# A nanobody against a bacterial thiamine diphosphokinase

The surface this nanobody covers is made mostly of loops, with a little strand, in the C-terminal part of thiamine diphosphokinase from Bacillota. It offers a mix of hydrophobic side chains, charged groups and exposed backbone. All structures and outcomes here are computed: effects on binding come from assessing modelled complexes, with nothing measured.

Target sequence: MKVAILATPLATKIPIVKDAYYIGVDAGVLRLIEQGIHPDMAVGDFDSMNQEQFRSICEKFVIEKHPVQKDESDTELAIMIAKEKGFEKIIVVGAFGKRIDHTIANIRLLAYRWHDLYLLDENQCMFYLKEGEHEIETTYPNVSFFAIGETIISLEGFMYPLDHRKICESDIYTLSNTLIEKKGKVKVEQGAVLCVLTNE

Starting nanobody: QVQLQESGGGLVQPGGSLRLSCAASGSISSIKRAGWYRQAPGKQREPVAISISSSRTKYAEPVKGRFTISRDNAQNKVYLQMNSLKPEDTAVYYCWLLSDGDDEASWGQGTQVTVSS

Co-folded model of the target and the binder:
Amino acid sequence: MKVAILATPLATKIPIVKDAYYIGVDAGVLRLIEQGIHPDMAVGDFDSMNQEQFRSICEKFVIEKHPVQKDESDTELAIMIAKEKGFEKIIVVGAFGKRIDHTIANIRLLAYRWHDLYLLDENQCMFYLKEGEHEIETTYPNVSFFAIGETIISLEGFMYPLDHRKICESDIYTLSNTLIEKKGKVKVEQGAVLCVLTNE
Amino acid sequence: QVQLQESGGGLVQPGGSLRLSCAASGSISSIKRAGWYRQAPGKQREPVAISISSSRTKYAEPVKGRFTISRDNAQNKVYLQMNSLKPEDTAVYYCWLLSDGDDEASWGQGTQVTVSS
């Protein structure tokens, strides 16, 4: 319902969602335009953009500029703005990419700061599952779970079911799972998990 | 309801091959997902292979390179080609299938595969 979609410079195949609020992050505003999506806002310093491109964009869209020397990333700032505007579901497209340090930062924002984020690129999706019962429906072949803290998890409707399995943050290897039912049930009895959906 | 019937099991020598077949009947619309599990005596049931879509498959590590899952969407059949069989492959093999539109997978009764000299 109240969905914000943030496109980074790495964004590809940005989802078309009715009534979504689209924010271009830095050069990511160009990714929205290239895909025929009208940006509702653009956030960043835009210093790396061609002056003519930037001027053209400013004539058509609301532009919020952020100082180059800052402690938070442009993506972090865009998330904060979306949350201030009351968006409860925030999708970051192009969240995984070239610089591994930026990717780690985005994952840590999801895991430890804002649990209502969905981190997305063309071949993968990551989101947070708190304590409680959840259902997963996906066509992605791989479904993986990474513990946040000490976690107890049960899985039903997956190729590898689990019953009250204890997992912890220090577990390096996760079993790559797959749905065998229409929906998989995930019960987080204690703790939380990051759920990762991937293509091959 | 969808009913599944496995066939093609039996006794085979180490290094041999078998082809398991799973025929779906009843109220099946089309194959959404299908796969094979196995259960050796005294052990827990374990996955073998899954056909996630017409072009995507996944295999358990012990059978990679030796087993091939395939499907015939027109005839609603699922196959498991098992090559280079080892005594460790001895088990009851169960077919399962999720029909498009169904919420839960259907399961077969199983077929025995015995690899022994």
């Amino acid at each position: 319902m109240k969905v914000a979609i943030l496109a980074t410079p790495l964004a590809t195949k940005i989802p078309i969602v009715k009534d979504a609020y689209y924010i271009g992050v830095d050069a990511g505003v160009l990714r929205l335009i290239e895909q025929g999506i009208h940006p509702d806002m653009a956030v960043g310093d835009f210093d790396s953009m061609n002056q003519e491109q930037f001027r053209s964009i400013c004539e058509k869209f609301v532009i919020e500029k952020h100082p180059v020397q800052k402690d938070e990333s442009d993506t972090e700032l865009a998330i904060m703005i979306a949350k201030e505007k009351g968006f409860e579901k925030i999708i970051v497209v192009g969240a995984f990419g070239k610089r591994i340090d930026h990717t780690i930062a985005n994952i840590r924002l999801l895991a430890y700061r804002w649990h209502d984020l969905y981190l997305l690129d063309e071949n993968q999706c990551m989101f947070y599952l708190k304590e409680g019962e959840h259902e997963i429906e996906t066509t992605y072949p791989n479904v993986s779970f990474f513990a946040i803290g000490e976690t107890i998890i049960s899985l039903e409707g997956f190729m590898y079911p689990l019953d009250h399995r204890k997992i912890c943050e220090s577990d390096i290897y996760t079993l790559s799972n797959t749905l065998i039912e229409k929906k998989g049930k995930v019960k987080v009895e204690q703790g939380a998990v990051l759920c990762v959906l991937t293509n091959e | 309801q969808v009913q599944l019937q496995e066939s093609g099991g039996g006794l085979v020598q180490p290094g041999g091959s078998l082809r398991l077949s799973c025929a779906a009947s009843g109220s099946i619309s089309s194959i959404k997902r299908a796969g094979w599990y196995r259960q050796a005596p005294g052990k827990q049931r374990e996955p073998v292979a899954i056909s996630i879509s017409s072009s995507r498959t996944k295999y358990a590590e012990p059978v990679k390179g030796r087993f091939t899952i395939s499907r015939d969407n027109a005839q609603n059949k699922v196959y498991l080609q098992m090559n280079s069989l080892k005594p460790e492959d001895t088990a009851v093999y169960y077919c399962w299938l999720l029909s498009d539109g169904d919420d839960e997978a259907s399961w077969g009764q199983g077929t025995q595969v015995t690899v022994s000299s």

Numbering is sequential along each chain, without an antibody scheme. Residues numbered 138 and above belong to the target, and the others to the binder. Each variant is made from, and compared with, the best design so far.

## The CDR2 and CDR3 loops

Q: What happens with K58→T in CDR2 and D103→N in CDR3?

A: Predicted binding is far weaker, so the starting design stays. K58 hydrogen-bonds to target N142, S176, N177 and T178, while D103 pairs backbones with K182 and forms a salt bridge to it. The variant cannot be placed reliably. Threonine lacks lysine's reach and asparagine lacks aspartate's charge, so either could be responsible.

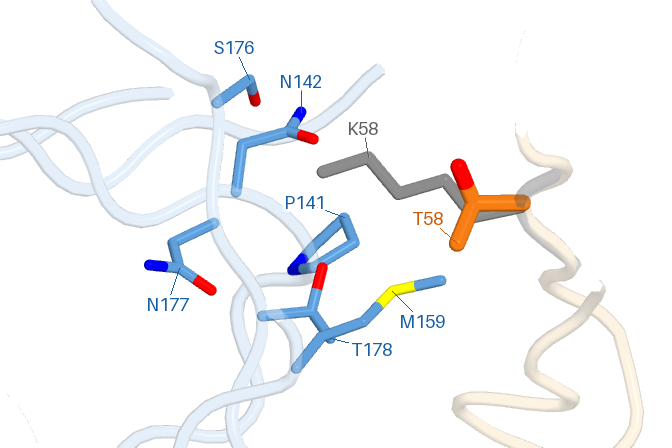
K58→T laid onto the earlier pose near target N142, S176, N177 and T178, with the old side chain gray, the new one orange and target residues blue. In every panel, a dashed line is a polar contact in that particular model; only those that persist from model to model count as bonds in the text.

Q: What about D102→I with E104→R, both in CDR3?

A: Predicted affinity is about the same, and neither is kept. Before and after, position 102 only grazes target K182 and position 104 only grazes E181. Binder R33 loses its hydrogen bond to E181, and K58 its bonding to S176. These loop positions seem too peripheral for their charges to matter much.

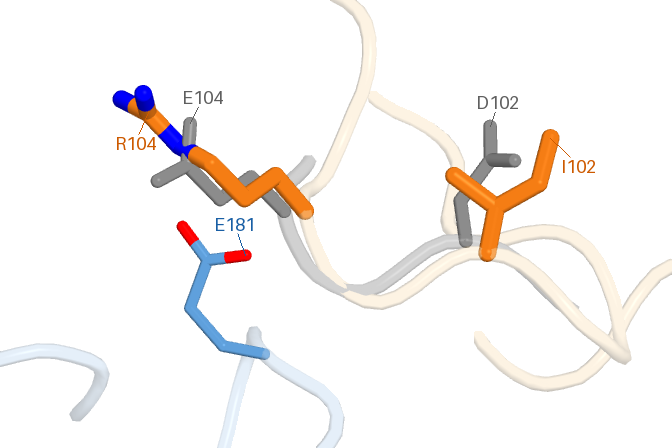
E104→R and D102→I, with target E181.

Q: How does R56→L in CDR2 fare alongside W96→N in CDR3?

A: The pair is a predicted loss and is dropped. Leucine lies against target P141 and E200, but gives up arginine's hydrogen bond to N199 and salt bridge to E200. Asparagine does not maintain tryptophan's contact with I180. Elsewhere, binder R33, Y37 and I50 lose contacts with E181, M159 and T178, respectively. Uncovering hydrophobic I180 is a plausible cost, though the changes are not separated.

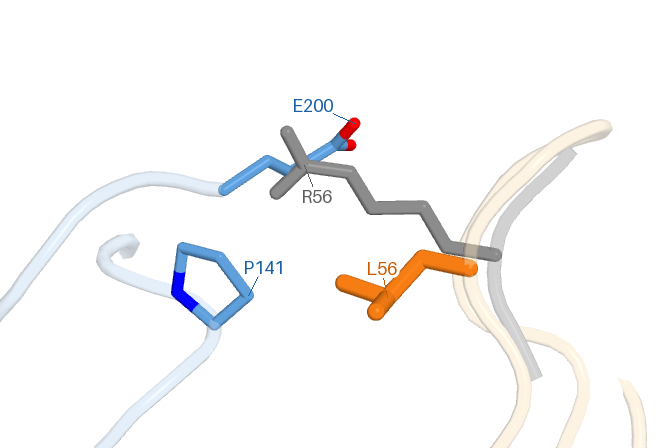
R56→L near target P141 and E200, with the old binder laid onto the new pose.

Q: What does I52→V do in CDR2?

A: It is predicted to be tolerated, without gain, and I52 stays. Isoleucine touches target P141 and T178, whereas valine, a carbon shorter, reaches only P141. Binder K58 also loses a hydrogen bond to S176. Neither lost contact appears essential.

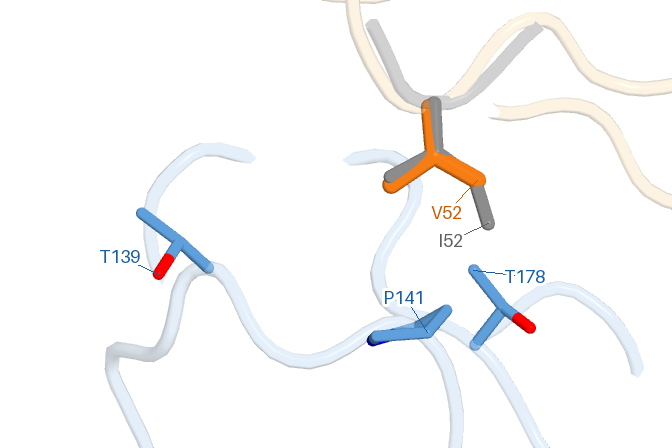
I52→V, with target T139, P141 and T178.

Q: What follows from L98→Y and A105→N in CDR3?

A: Together they are predicted to be very damaging and are discarded. L98 rests against target E181 and K182, and the backbone of A105 hydrogen-bonds to E181. The variant has no trustworthy placement. Both replacements are larger and more polar, so crowding is possible, but neither can be singled out.

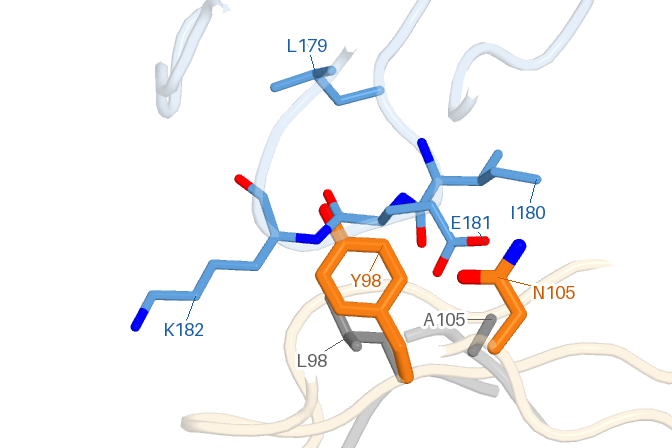
L98→Y and A105→N laid onto the earlier pose, beside target L179, I180, E181 and K182.

## Around target P141, Y160 and E181

Q: What if R56→I is made alone in CDR2?

A: Predicted binding is stronger, and this becomes the best design so far. Isoleucine keeps the contact with target P141 while giving up the bonds to N199 and E200. Binder R33 gains a hydrogen bond to T178 and loses the one to E181, and K58 lets go of S176. A compact hydrophobic group may suit the proline ring, and exposed salt bridges often contribute little because water competes for them.

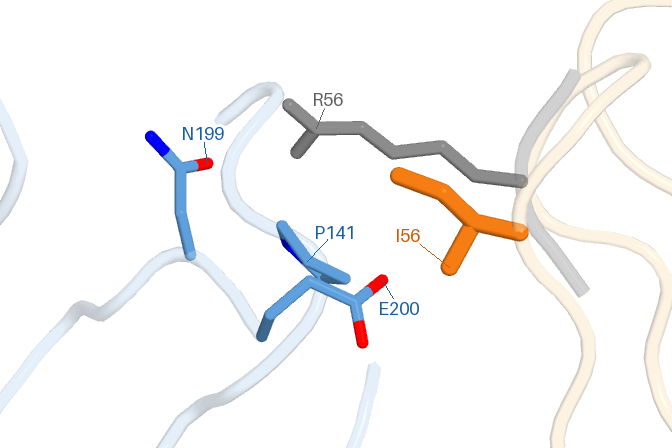
R56→I, with target P141, N199 and E200.

Q: Does E104→D in CDR3 make a difference?

A: Predicted affinity hardly moves, so E104 remains. Glutamate only brushes target E181, while aspartate puts its negative charge close to it. Any repulsion seems minor, consistent with the earlier tolerance of arginine here.

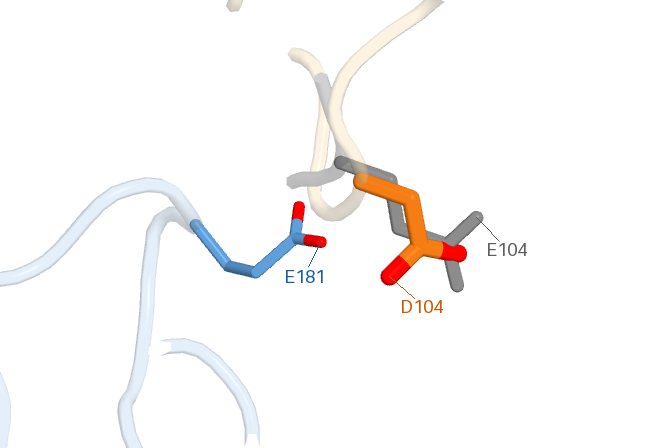
E104→D, with target E181.

Q: And Y59→M in CDR2?

A: The prediction is essentially unchanged, and Y59 stays. Tyrosine's faint contact with target Y160 disappears with methionine, while binder K58 regains a hydrogen bond to the S176 backbone. The aromatic ring apparently adds little to the interface.

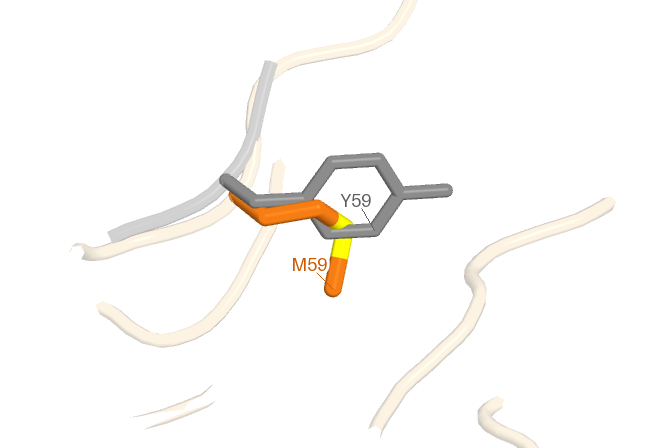
Y59→M, with no target residue close enough to be drawn.

Q: What comes of K58→R in CDR2 with L98→V in CDR3?

A: A large predicted loss follows, and both are set aside. In the best design so far, K58 hydrogen-bonds to target N142 and L98 lies against E181. The variant's position is too uncertain to read new contacts. Arginine keeps the charge but has a broader tip, and valine is shorter than leucine, so either might spoil a close fit.

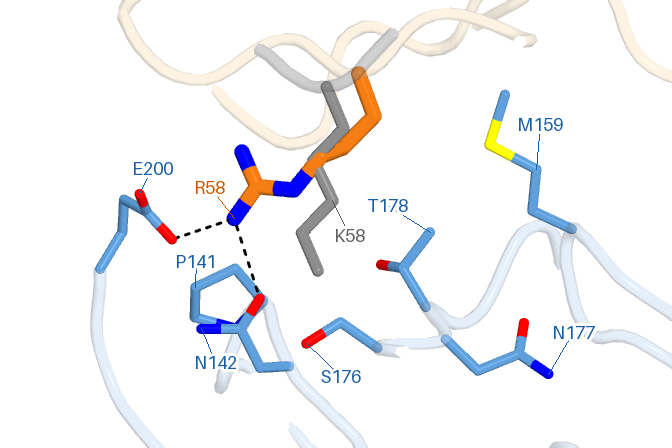
K58→R, with target P141, N142, M159, S176, N177, T178 and E200.

Q: What is the effect of S55→D in CDR2 and S99→D in CDR3?

A: The pair is predicted to be neutral and is not carried forward. Neither position makes lasting contact with the target, as serine or as aspartate. The added charges presumably have nothing there to attract or repel.

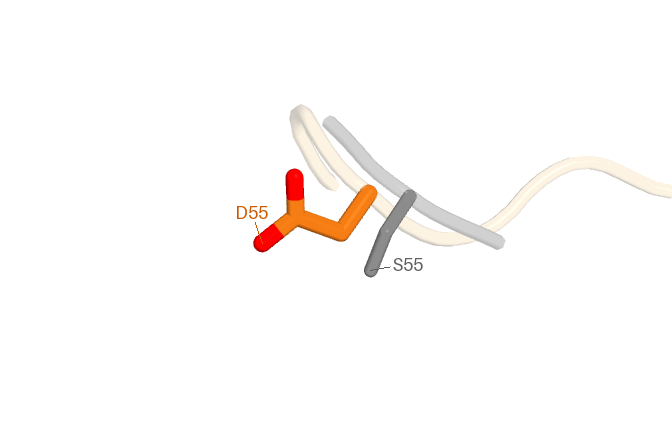
S55→D, with no target residue near enough to be drawn.

## CDR1 with the other loops

Q: How does the design respond to R33→I in CDR1 and Y59→F in CDR2?

A: Predicted affinity is much lower, and the pair is dropped. R33 hydrogen-bonds to target T178 and the backbones of T138 and L179, and also leans on L179. Y59 only skims Y160. No dependable complex emerges for the variant. Since position 59 tolerated methionine, the likelier cause is isoleucine, whose side chain cannot form hydrogen bonds.

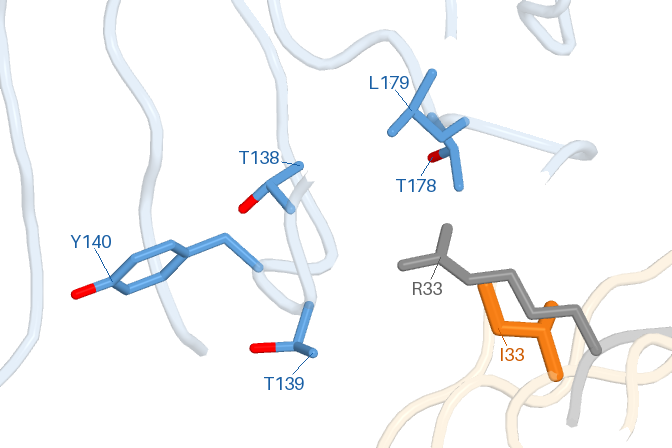
R33→I, with target T138, T139, Y140, T178 and L179.

Q: What about K32→Y in CDR1 with A105→P in CDR3?

A: This pair is expected to help, and both join the best design so far. K32 has no persistent partner, whereas tyrosine lightly touches target T138 and T139. Proline, lacking a backbone NH, trades alanine's hydrogen bond to E181 for side-chain contact with it. Binder R33 gains a bond to the T139 backbone, E104 sits near like-charged E181, and D103 loses its salt bridge to K182. Proline may stiffen the loop, but the credit cannot be divided.

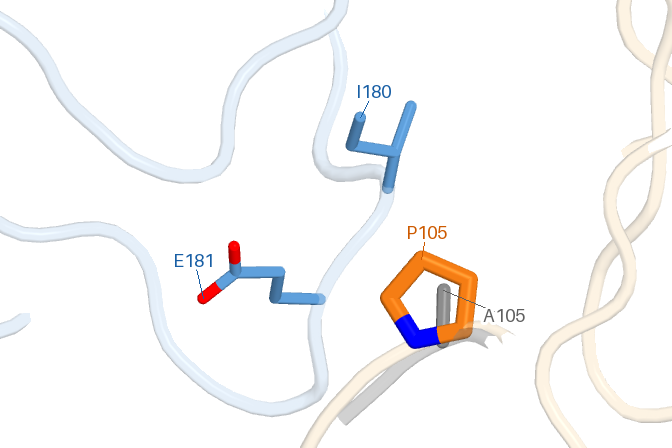
A105→P, with target I180 and E181.

## Facing target T178 and I180

Q: What do I50→F and I56→V do together in CDR2?

A: They bring a predicted gain, and both are kept. Phenylalanine retains isoleucine's contacts with target M159 and T178 and extends to I180. Valine still meets P141 and adds E200, while binder I52 regains contact with T178. The larger ring plausibly covers the hydrophobic patch more fully, although neither change is tested alone.

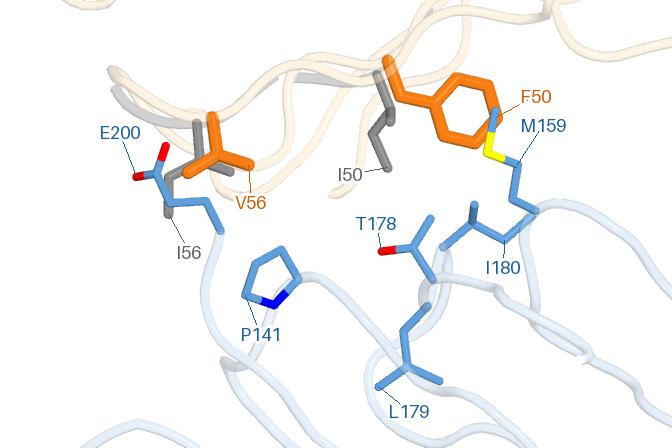
I50→F and I56→V, with target P141, M159, T178, I180 and E200.

Q: Where does I52→Q in CDR2 lead?

A: Predicted binding stays level, so I52 is retained. Glutamine exchanges contact with target P141 and T178 for a hydrogen bond to the T139 backbone. Binder R33 shifts from T139, Y140 and T178 toward the backbones of T138 and E181, and leans on L179. The exchanges seem to balance, and, as with valine, the position looks permissive.

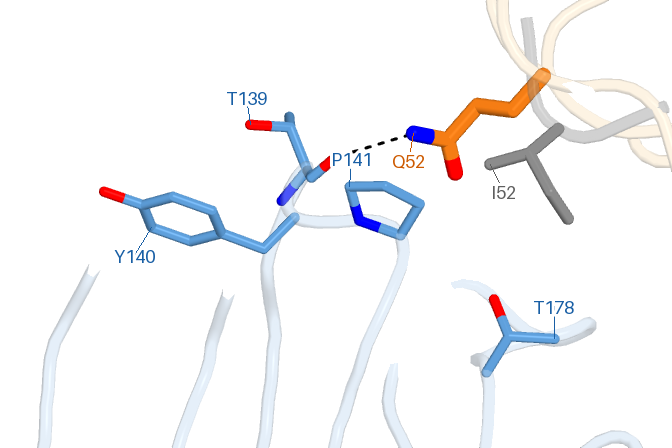
I52→Q, with target T139, Y140, P141 and T178.

Q: What happens with W96→H in CDR3?

A: The change is expected to hurt badly, and W96 stays. Histidine still touches target I180. Binder R33 loses its bonds to T139, Y140 and T178, instead bonding to the T138 backbone and lying against L179 and I180. R33 shifted similarly in the previous variant without penalty, so the contacts alone do not explain the loss. Tryptophan's larger, more hydrophobic surface probably matters, which also fits the asparagine variant.

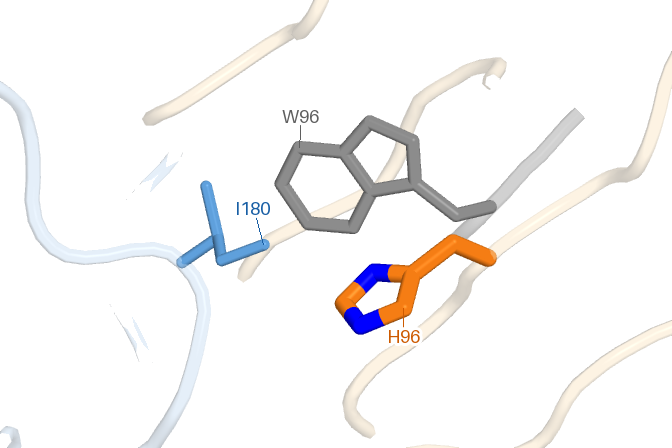
W96→H, with target I180.

Q: How do R33→N in CDR1 and F50→Y in CDR2 fare?

A: Predicted binding is far weaker, and neither is kept. R33 hydrogen-bonds to target T178 and the backbones of T139, Y140 and L179, while F50 covers M159, T178 and I180. The variant cannot be positioned with confidence. Asparagine may be too short to span those partners, or tyrosine's hydroxyl may sit poorly in the hydrophobic patch.

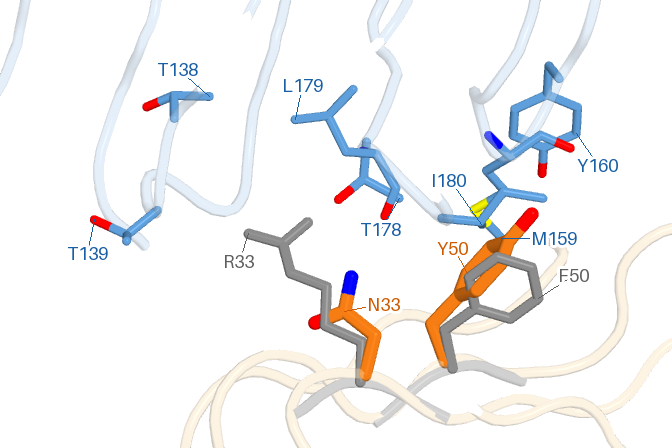
R33→N and F50→Y laid onto the earlier pose, near target T138, T139, M159, T178, L179 and I180.

## The whole interface

The best design overall carries K32→Y, I50→F, R56→V (by way of isoleucine) and A105→P. Its predicted binding is far stronger than the starting design's, and the modelled interface is moderately confident.

Final nanobody: QVQLQESGGGLVQPGGSLRLSCAASGSISSIYRAGWYRQAPGKQREPVAFSISSSVTKYAEPVKGRFTISRDNAQNKVYLQMNSLKPEDTAVYYCWLLSDGDDEPSWGQGTQVTVSS

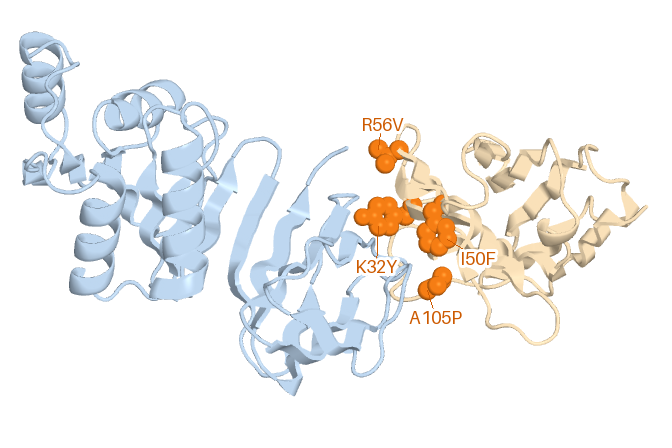
The final complex, with the target pale blue, the binder pale orange and side chains that differ from the start as orange spheres.

The predictions favor aromatic cover for target M159, T178 and I180, supplied by binder F50 and W96, with the clearest evidence for tryptophan. Beside P141 they favor a compact, branched hydrophobic residue at binder position 56, and beside E181, L98 and P105. Framework Y37 bonds to the M159 backbone and P47 meets M159 and Y160, though neither is varied.

They also favor keeping the long, basic R33, which bonds to target backbone and T178, and K58, which reaches N142. Every variant replacing R33, K58 or L98 is a large predicted loss, though each includes a second change. Binder positions 52, 55, 59, 99, 102 and 104 accept some substitutions without predicted benefit. On this evidence, avoid smaller polar residues at 96, be wary of replacing R33, K58 or L98, and do not preserve a peripheral salt bridge for its own sake.